# A helical minibinder against a Moraxellaceae polyhydroxyalkanoic acid system protein

The target is a polyhydroxyalkanoic acid system protein from Moraxellaceae, or possibly one domain of it. Its site is a hydrophobic patch of loops and helices with charged residues along the edge.

Target sequence: MSDLRIEKRHNFDLATARTKAKAWLEEAKQEFDFEATYHEGLDSDTVNITKSGVDGRAFLDSDKVVFEADLNFLVKPFKGMISSGIQEGLDKYFA

Starting minibinder, 90 residues: HVEEEIEEIEEQLDELEERLDEFQEEYEEFGATRQERRHLAILKRELRKLRRFFARNAGFAVARRMARIKLDIMFRFARFMRRRFRRRLQ

The predicted pose of the binder on its target:
Amino acid sequence: MSDLRIEKRHNFDLATARTKAKAWLEEAKQEFDFEATYHEGLDSDTVNITKSGVDGRAFLDSDKVVFEADLNFLVKPFKGMISSGIQEGLDKYFA
Amino acid sequence: HVEEEIEEIEEQLDELEERLDEFQEEYEEFGATRQERRHLAILKRELRKLRRFFARNAGFAVARRMARIKLDIMFRFARFMRRRFRRRLQ
């Protein structure tokens, strides 16, 4: 079970959703300086996101975006801040 | 070398405390939500815990590395929350 999981449904096709996810990643990197590996698939994409204390992963298809993360003890106190930031980003990019 | 590293970390602890105090003043002046105040209180609590941890363990290299990692995380959250707060006011 992950420390945090946030899902947002959307009505974009995968190509459009992919563009939005990549734009979001670029904005987020300006704030947090994390590593991300983007894997494009035929019907879905996955993203692996790593920073000291955070192991994140995103799933994206034509219906939804799902973000999950595991947080170490250094970062767990900030889970609420992370959740709030992720929800805001989902609402902004996948409105 | 170690003494310089300890001093650098202590300076960062002091700078973060100053930034959080300034951030608290903004919350009081312009009005923060309950959630925003709760999150800032968590940052302040975590800074106090880190300062106590570092005061006891500064001589250990692993402790200095952990402190730098935690400080970097906290500086970034403080900056993010402050920018988010200022955007909300506009």
């Amino acid at each position: 079970m992950s420390d945090l999981r946030i899902e947002k449904r959307h009505n974009f096709d995968l190509a459009t959703a992919r563009t939005k996810a990549k734009a979001w990643l670029e904005e987020a990197k300006q704030e947090f300086d994390f590593e991300a590996t983007y894997h494009e698939g035929l019907d879905s994409d996955t993203v692996n996101i790593t920073k000291s204390g955070v192991d994140g992963r995103a799933f994206l298809d034509s219906d939804k975006v799902v973000f999950e993360a595991d947080l170490n003890f250094l970062v767990k106190p900030f889970k609420g801040m992370i959740s709030s930031g992720i929800q805001e980003g989902l609402d902004k990019y996948f409105a | 070398h170690v003494e310089e590293e300890i001093e650098e970390i202590e300076e960062q602890l002091d700078e973060l405390e100053e930034r959080l105090d300034e951030f608290q003043e903004e919350y009081e002046e312009f009005g923060a939500t309950r959630q925003e105040r709760r999150h800032l209180a968590i940052l302040k609590r975590e800074l106090r815990k880190l300062r106590r941890f570092f005061a006891r363990n500064a001589g250990f290299a692993v402790a200095r590395r952990m402190a730098r990692i935690k400080l970097d995380i906290m500086f970034r959250f403080a900056r993010f929350m402050r920018r988010r707060f200022r955007r909300r006011l506009q």

Nothing here is measured in the laboratory: the structures are predicted, and each effect is judged from a computed assessment of the interface.

The binder lays helices 2 and 3 over target Phe78 and Met81, and helix 3 runs on past target Glu31 and Phe32. Each candidate makes one substitution in the incumbent, the best design so far, and is compared with it.

## The hydrophobic patch and its margins

M74F, in helix 3, is predicted to destabilize the complex. The ring rests on target Phe78 as the methionine does, but its neighbours rearrange. Binder Ile73 reaches target Leu74 and Val75, while binder Leu43, Lys70 and Arg76 come away from target Met81, Phe78 and Phe32, respectively. A rigid ring probably fits here less easily than a flexible chain.

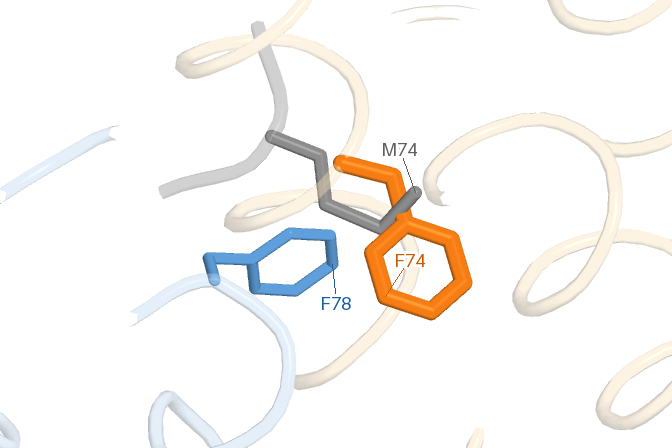
M74F beside target Phe78, with the old side chain in gray, the new one in orange and the target in blue. In every panel, a dashed line is a polar contact in that particular model; the text counts only contacts that most of the models share.

Q35R, in helix 2, leaves predicted stability essentially unchanged. Either side chain only grazes target Ser84, so the added charge seems to find no partner, and the starting design stays.

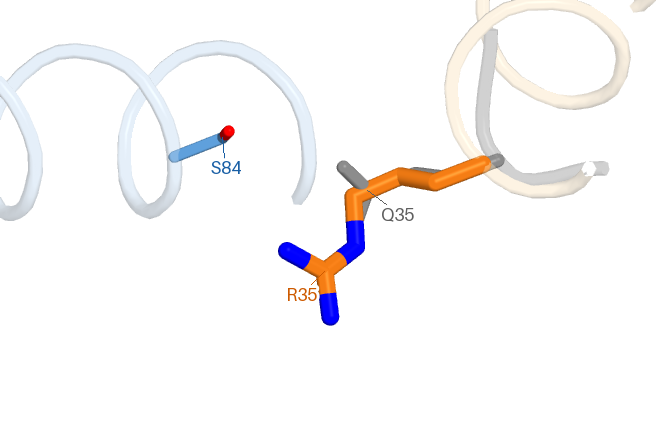
Q35R with target Ser84.

K70F, in helix 3, brings a large predicted loss. The lysine lies against target Leu74 and Phe78 and hydrogen-bonds to the Leu74 backbone. Phenylalanine keeps the packing but has no donor for that bond, and binder Met66 also leaves target Phe73. Either change may contribute.

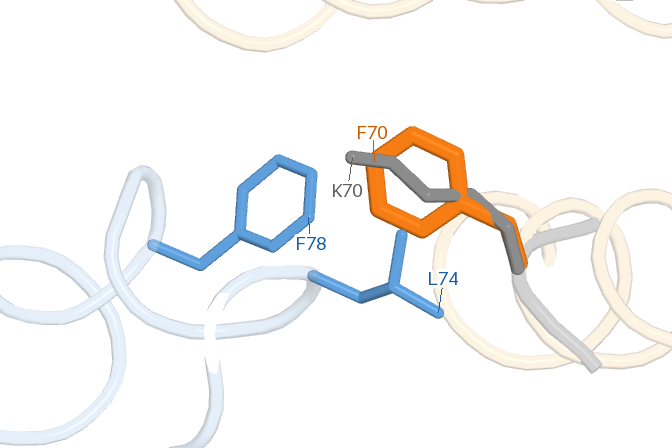
K70F with target Leu74 and Phe78.

M81E, farther along helix 3, is predicted to stabilize the complex, and this candidate becomes the incumbent. Old and new side chains both touch the target's own Met81, so the contacts do not explain the gain. One possibility is that an acid offsets the positive charge crowded at this arginine-rich end of the binder.

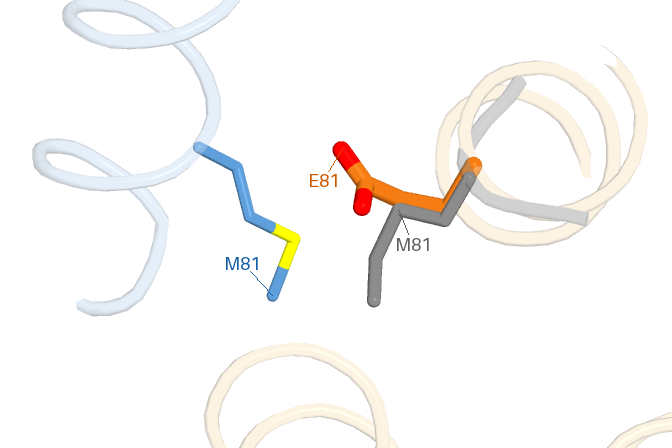
The binder's M81E substitution beside the target's Met81.

## The edge around target Phe32

R76Q, in helix 3 of the new incumbent, is predicted to destabilize the complex severely. The arginine leans on target Phe32, although it also sits near the like charge of target Lys51. Glutamine would remove that repulsion, yet the binder can no longer be placed reliably. The arginine apparently supplies more than it costs.

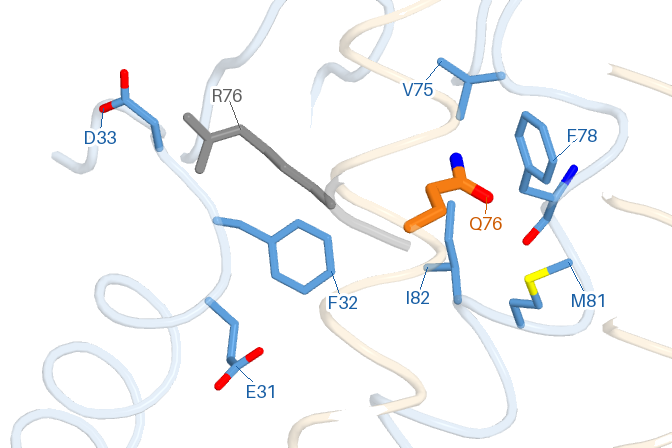
R76Q laid onto the earlier design's pose, among target residues including Glu31, Phe32 and Asp33.

R76H also gives a large predicted loss. Histidine is shorter than arginine and mostly neutral, so it may lack the reach or charge needed beside target Phe32. The binding geometry is again too uncertain to read new contacts from.

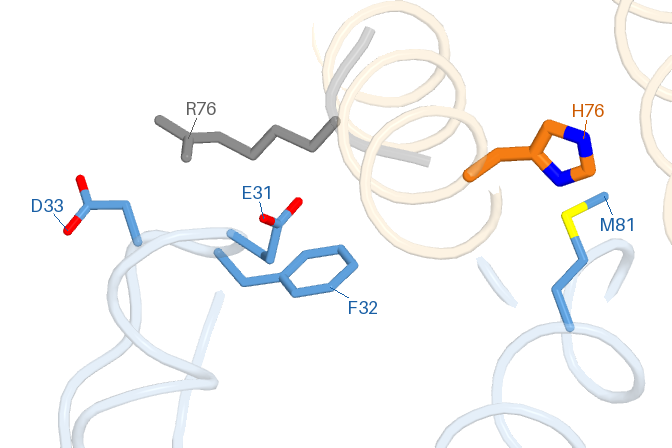
R76H overlaid on the earlier pose, with target Glu31, Phe32, Asp33 and Met81.

## The target loop from Leu74 to Phe78

I69V, in helix 3, is predicted to be neutral and is not kept. Valine is one carbon smaller but still meets target Leu74, which suggests that the extra carbon of isoleucine does little.

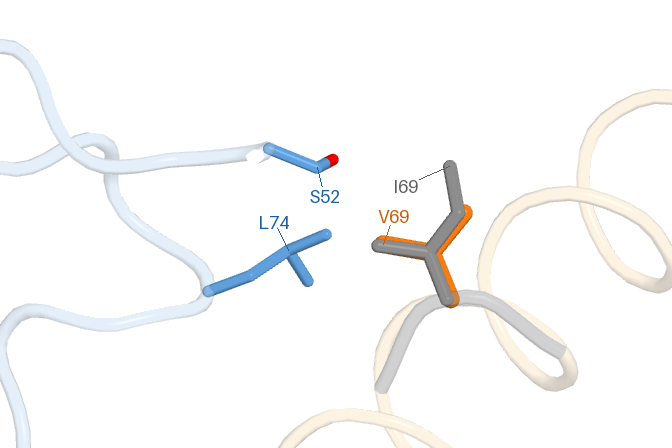
I69V with target Ser52 and Leu74.

E46H, in helix 2, makes no appreciable difference to the prediction, and the incumbent stands. Histidine covers target Pro77 and Phe78 as glutamate does. Elsewhere contacts are traded: binder Arg87 gains a salt bridge to target Glu31, for example, while binder Arg76 and Phe77 leave target Phe32. These shifts may roughly cancel.

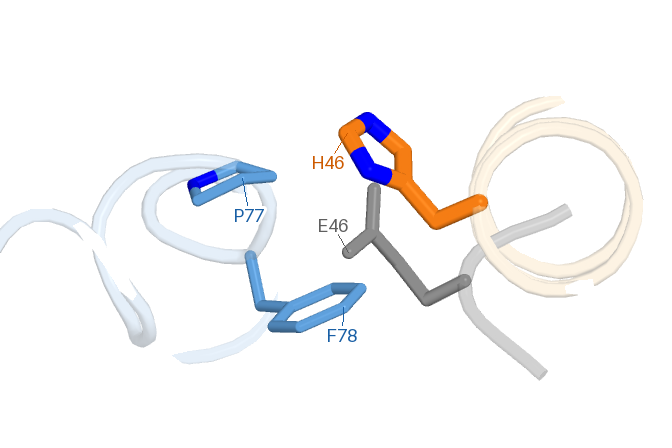
E46H with target Pro77 and Phe78.

With M74W, back in helix 3, there is a predicted loss. Tryptophan retains the contact with target Phe78, but binder Ile69 slips off target Leu74, and binder Lys70 loses both its backbone hydrogen bond and its contact with target Phe78. Both aromatic replacements at this position disturb their neighbours, which points to limited room.

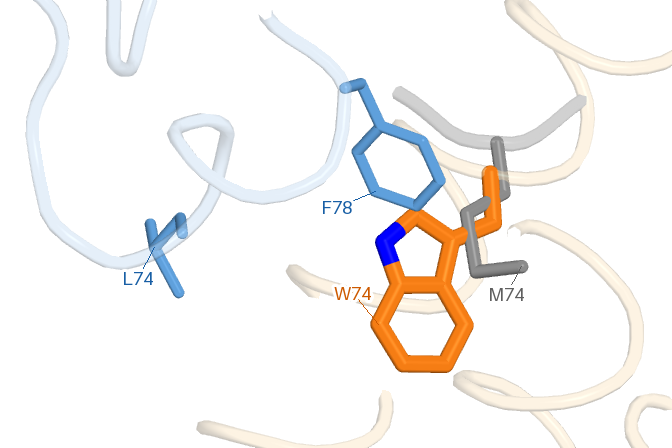
M74W with target Leu74 and Phe78.

## Across the site, from target Phe32 to Pro77

R76F is predicted to destabilize the complex greatly. A phenyl ring might in principle replace the arginine's packing against target Phe32, but no dependable bound arrangement emerges. Hydrophobic bulk alone seems insufficient at this helix 3 position.

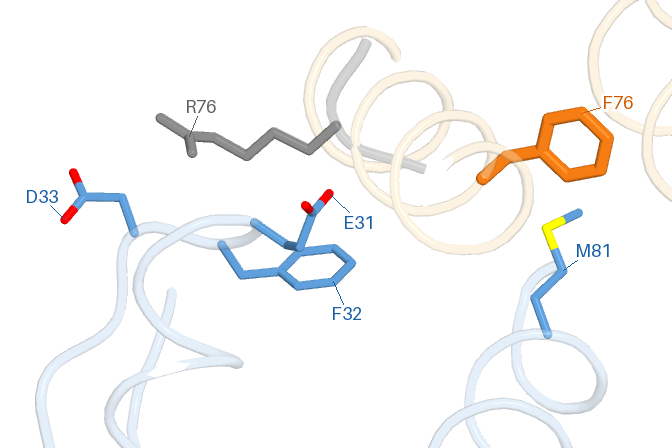
R76F superimposed on the earlier pose, with target Glu31, Phe32, Asp33 and Met81.

H39L, in helix 2, comes out as a predicted loss. Leucine touches target Met81 just as histidine does, but binder Glu81 parts from that methionine, and binder Lys70 gives up its packing and hydrogen bond at target Leu74. The histidine may help set how the two helices sit on the target.

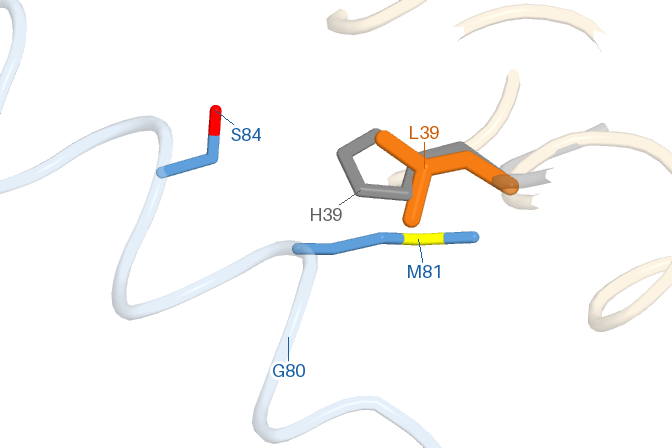
H39L with target Gly80, Met81 and Ser84.

F77Y, at the centre of the helix 3 binding face, leaves predicted stability about where it is and is not adopted. Phenylalanine nestles among target Phe32, Phe78, Met81 and Ile82, and tyrosine keeps all but Met81. Binder Arg76 is also no longer close to target Lys51, which may compensate.

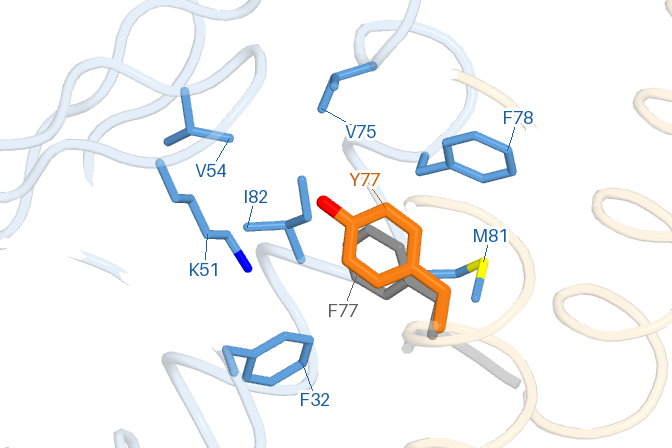
F77Y among target residues including Phe32, Phe78, Met81 and Ile82.

E46L, in helix 2, produces a large predicted loss. Leucine still lies on target Pro77 and Phe78, but binder Ile42 and Leu43 both lose Phe78, and binder Lys70 loses its backbone hydrogen bond. A new contact between binder Met66 and target Leu74 evidently does not make up for this. Since histidine is tolerated, the position probably needs polarity more than negative charge.

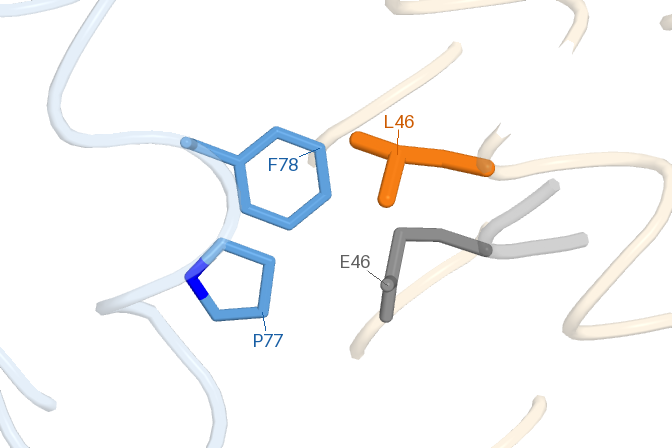
E46L with target Pro77 and Phe78.

F77L, in helix 3, is a predicted gain, so the incumbent now carries it along with M81E. Leucine gives up target Ile82 but holds Phe32, Phe78 and Met81. Binder Met66 now reaches target Leu74, binder Ile69 reaches target Ser52, and binder Arg76 hydrogen-bonds to the backbone of target Glu31. The smaller side chain plausibly lets the helix settle better along its length. Binder Lys70 loses its hydrogen bond here too, so that bond alone is unlikely to explain the earlier losses.

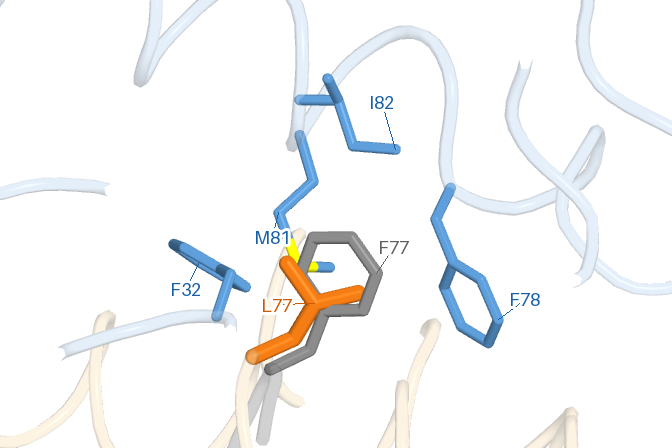
F77L with target Phe32, Phe78, Met81 and Ile82.

## The rim and the surface beyond it

R76Q, now in the Leu77 background, is again predicted to destabilize the complex severely. In this incumbent the arginine bonds to the backbone of target Glu31, lies against target Phe32 and Asp33, and forms a salt bridge with that aspartate. With glutamine, the binder's placement becomes uncertain. A need for length and positive charge together would fit every replacement tried here.

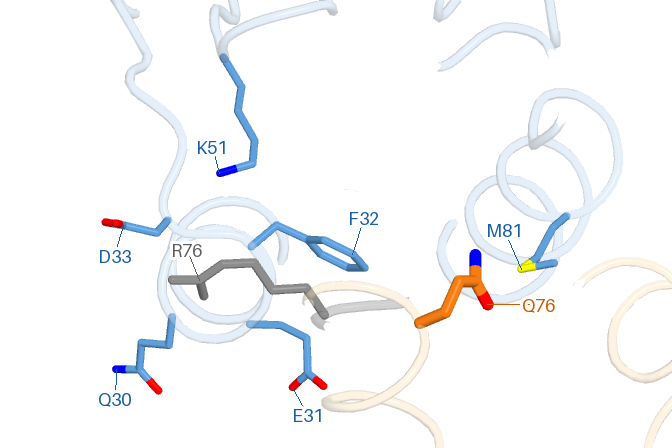
R76Q laid onto the earlier pose, with target residues including Glu31, Phe32, Asp33 and Lys51.

V62R, early in helix 3, has no clear predicted effect and is left behind. Neither valine nor arginine makes a lasting contact with the target, which is probably why so different a side chain is tolerated.

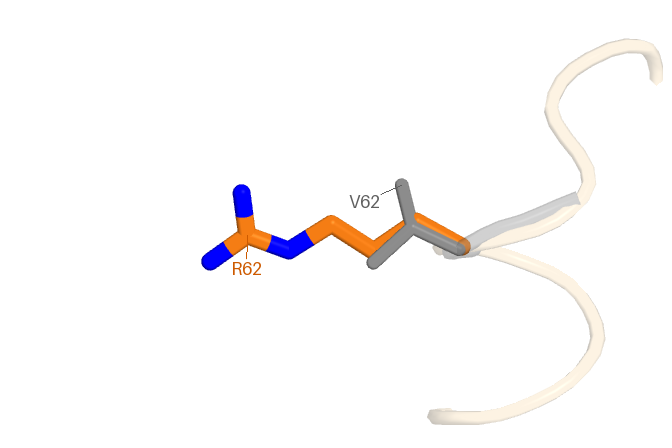
V62R on the binder, with no target residue near enough to be drawn.

E46Q, in helix 2, is predicted to be neutral, so glutamate stays. Glutamine preserves the packing on target Pro77 and Phe78 with nearly the same shape and no charge, supporting the idea that polarity is what matters here.

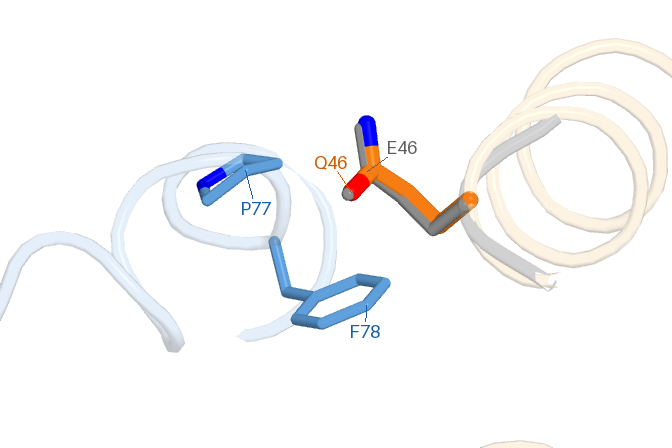
E46Q with target Pro77 and Phe78.

E81D, in helix 3, leaves the prediction much the same and is not carried forward. The shorter aspartate only brushes target Met81, and binder Ile42 loses its contact with that residue. This suggests that the benefit of an acid here owes more to charge than to packing.

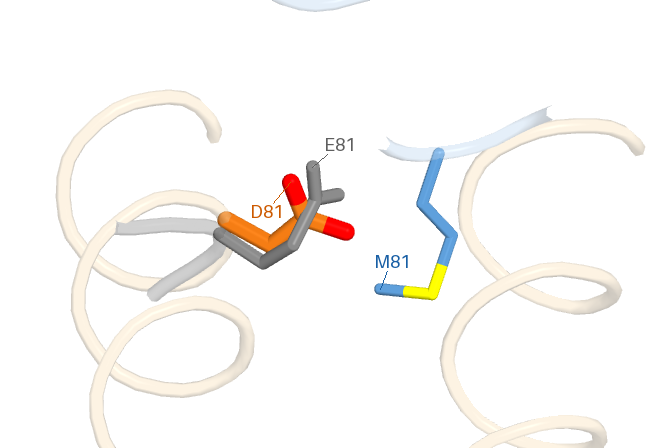
E81D beside target Met81.

## The whole interface

The best design carries M81E and F77L, which together give a large predicted gain over the start, and its interface is modelled with confidence.

Final sequence: HVEEEIEEIEEQLDELEERLDEFQEEYEEFGATRQERRHLAILKRELRKLRRFFARNAGFAVARRMARIKLDIMFRLARFERRRFRRRLQ

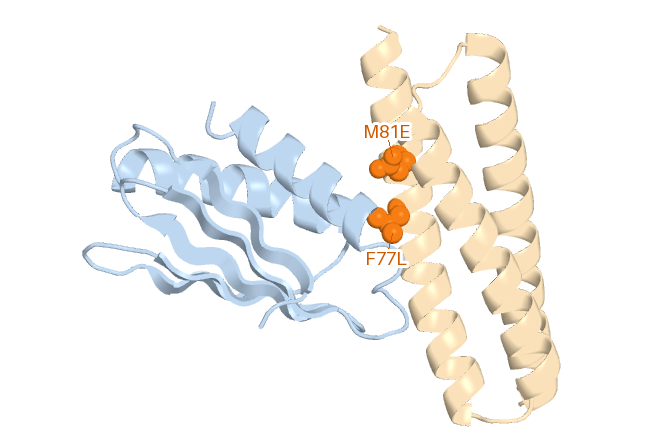
The final complex, with the target in pale blue, the binder in pale orange and the side chains changed by M81E and F77L as orange spheres.

The predictions favor a binder that covers target Phe78 and Met81 with medium-sized hydrophobic side chains, supplied here by binder Ile42, Leu43, Ile73, Met74 and Leu77. Leucine is preferred to either aromatic residue at 77, and phenylalanine and tryptophan are best avoided at 74. Binder Met66 and Ile69 extend this surface over the target loop, while binder Phe80 lies against target Phe32.

Around that core, they favor polar and charged side chains. Binder Arg76 is the clearest case, since glutamine, histidine and phenylalanine each bring a large predicted loss. Position 46 accepts glutamate, glutamine or histidine, and position 81 prefers an acid to methionine. Modelled salt bridges complete the rim, though no substitution tests them: binder Asp72 pairs with target Lys51, binder Arg79 and Arg83 with target Glu31, and binder Arg84 and Arg87 with target Glu88.

Binder positions 35 and 62 tolerate arginine, and 69 tolerates valine. What the predictions consistently disfavor is making the binder's polar contacts hydrophobic, whether with leucine at 39 or 46 or with phenylalanine at 70 or 76.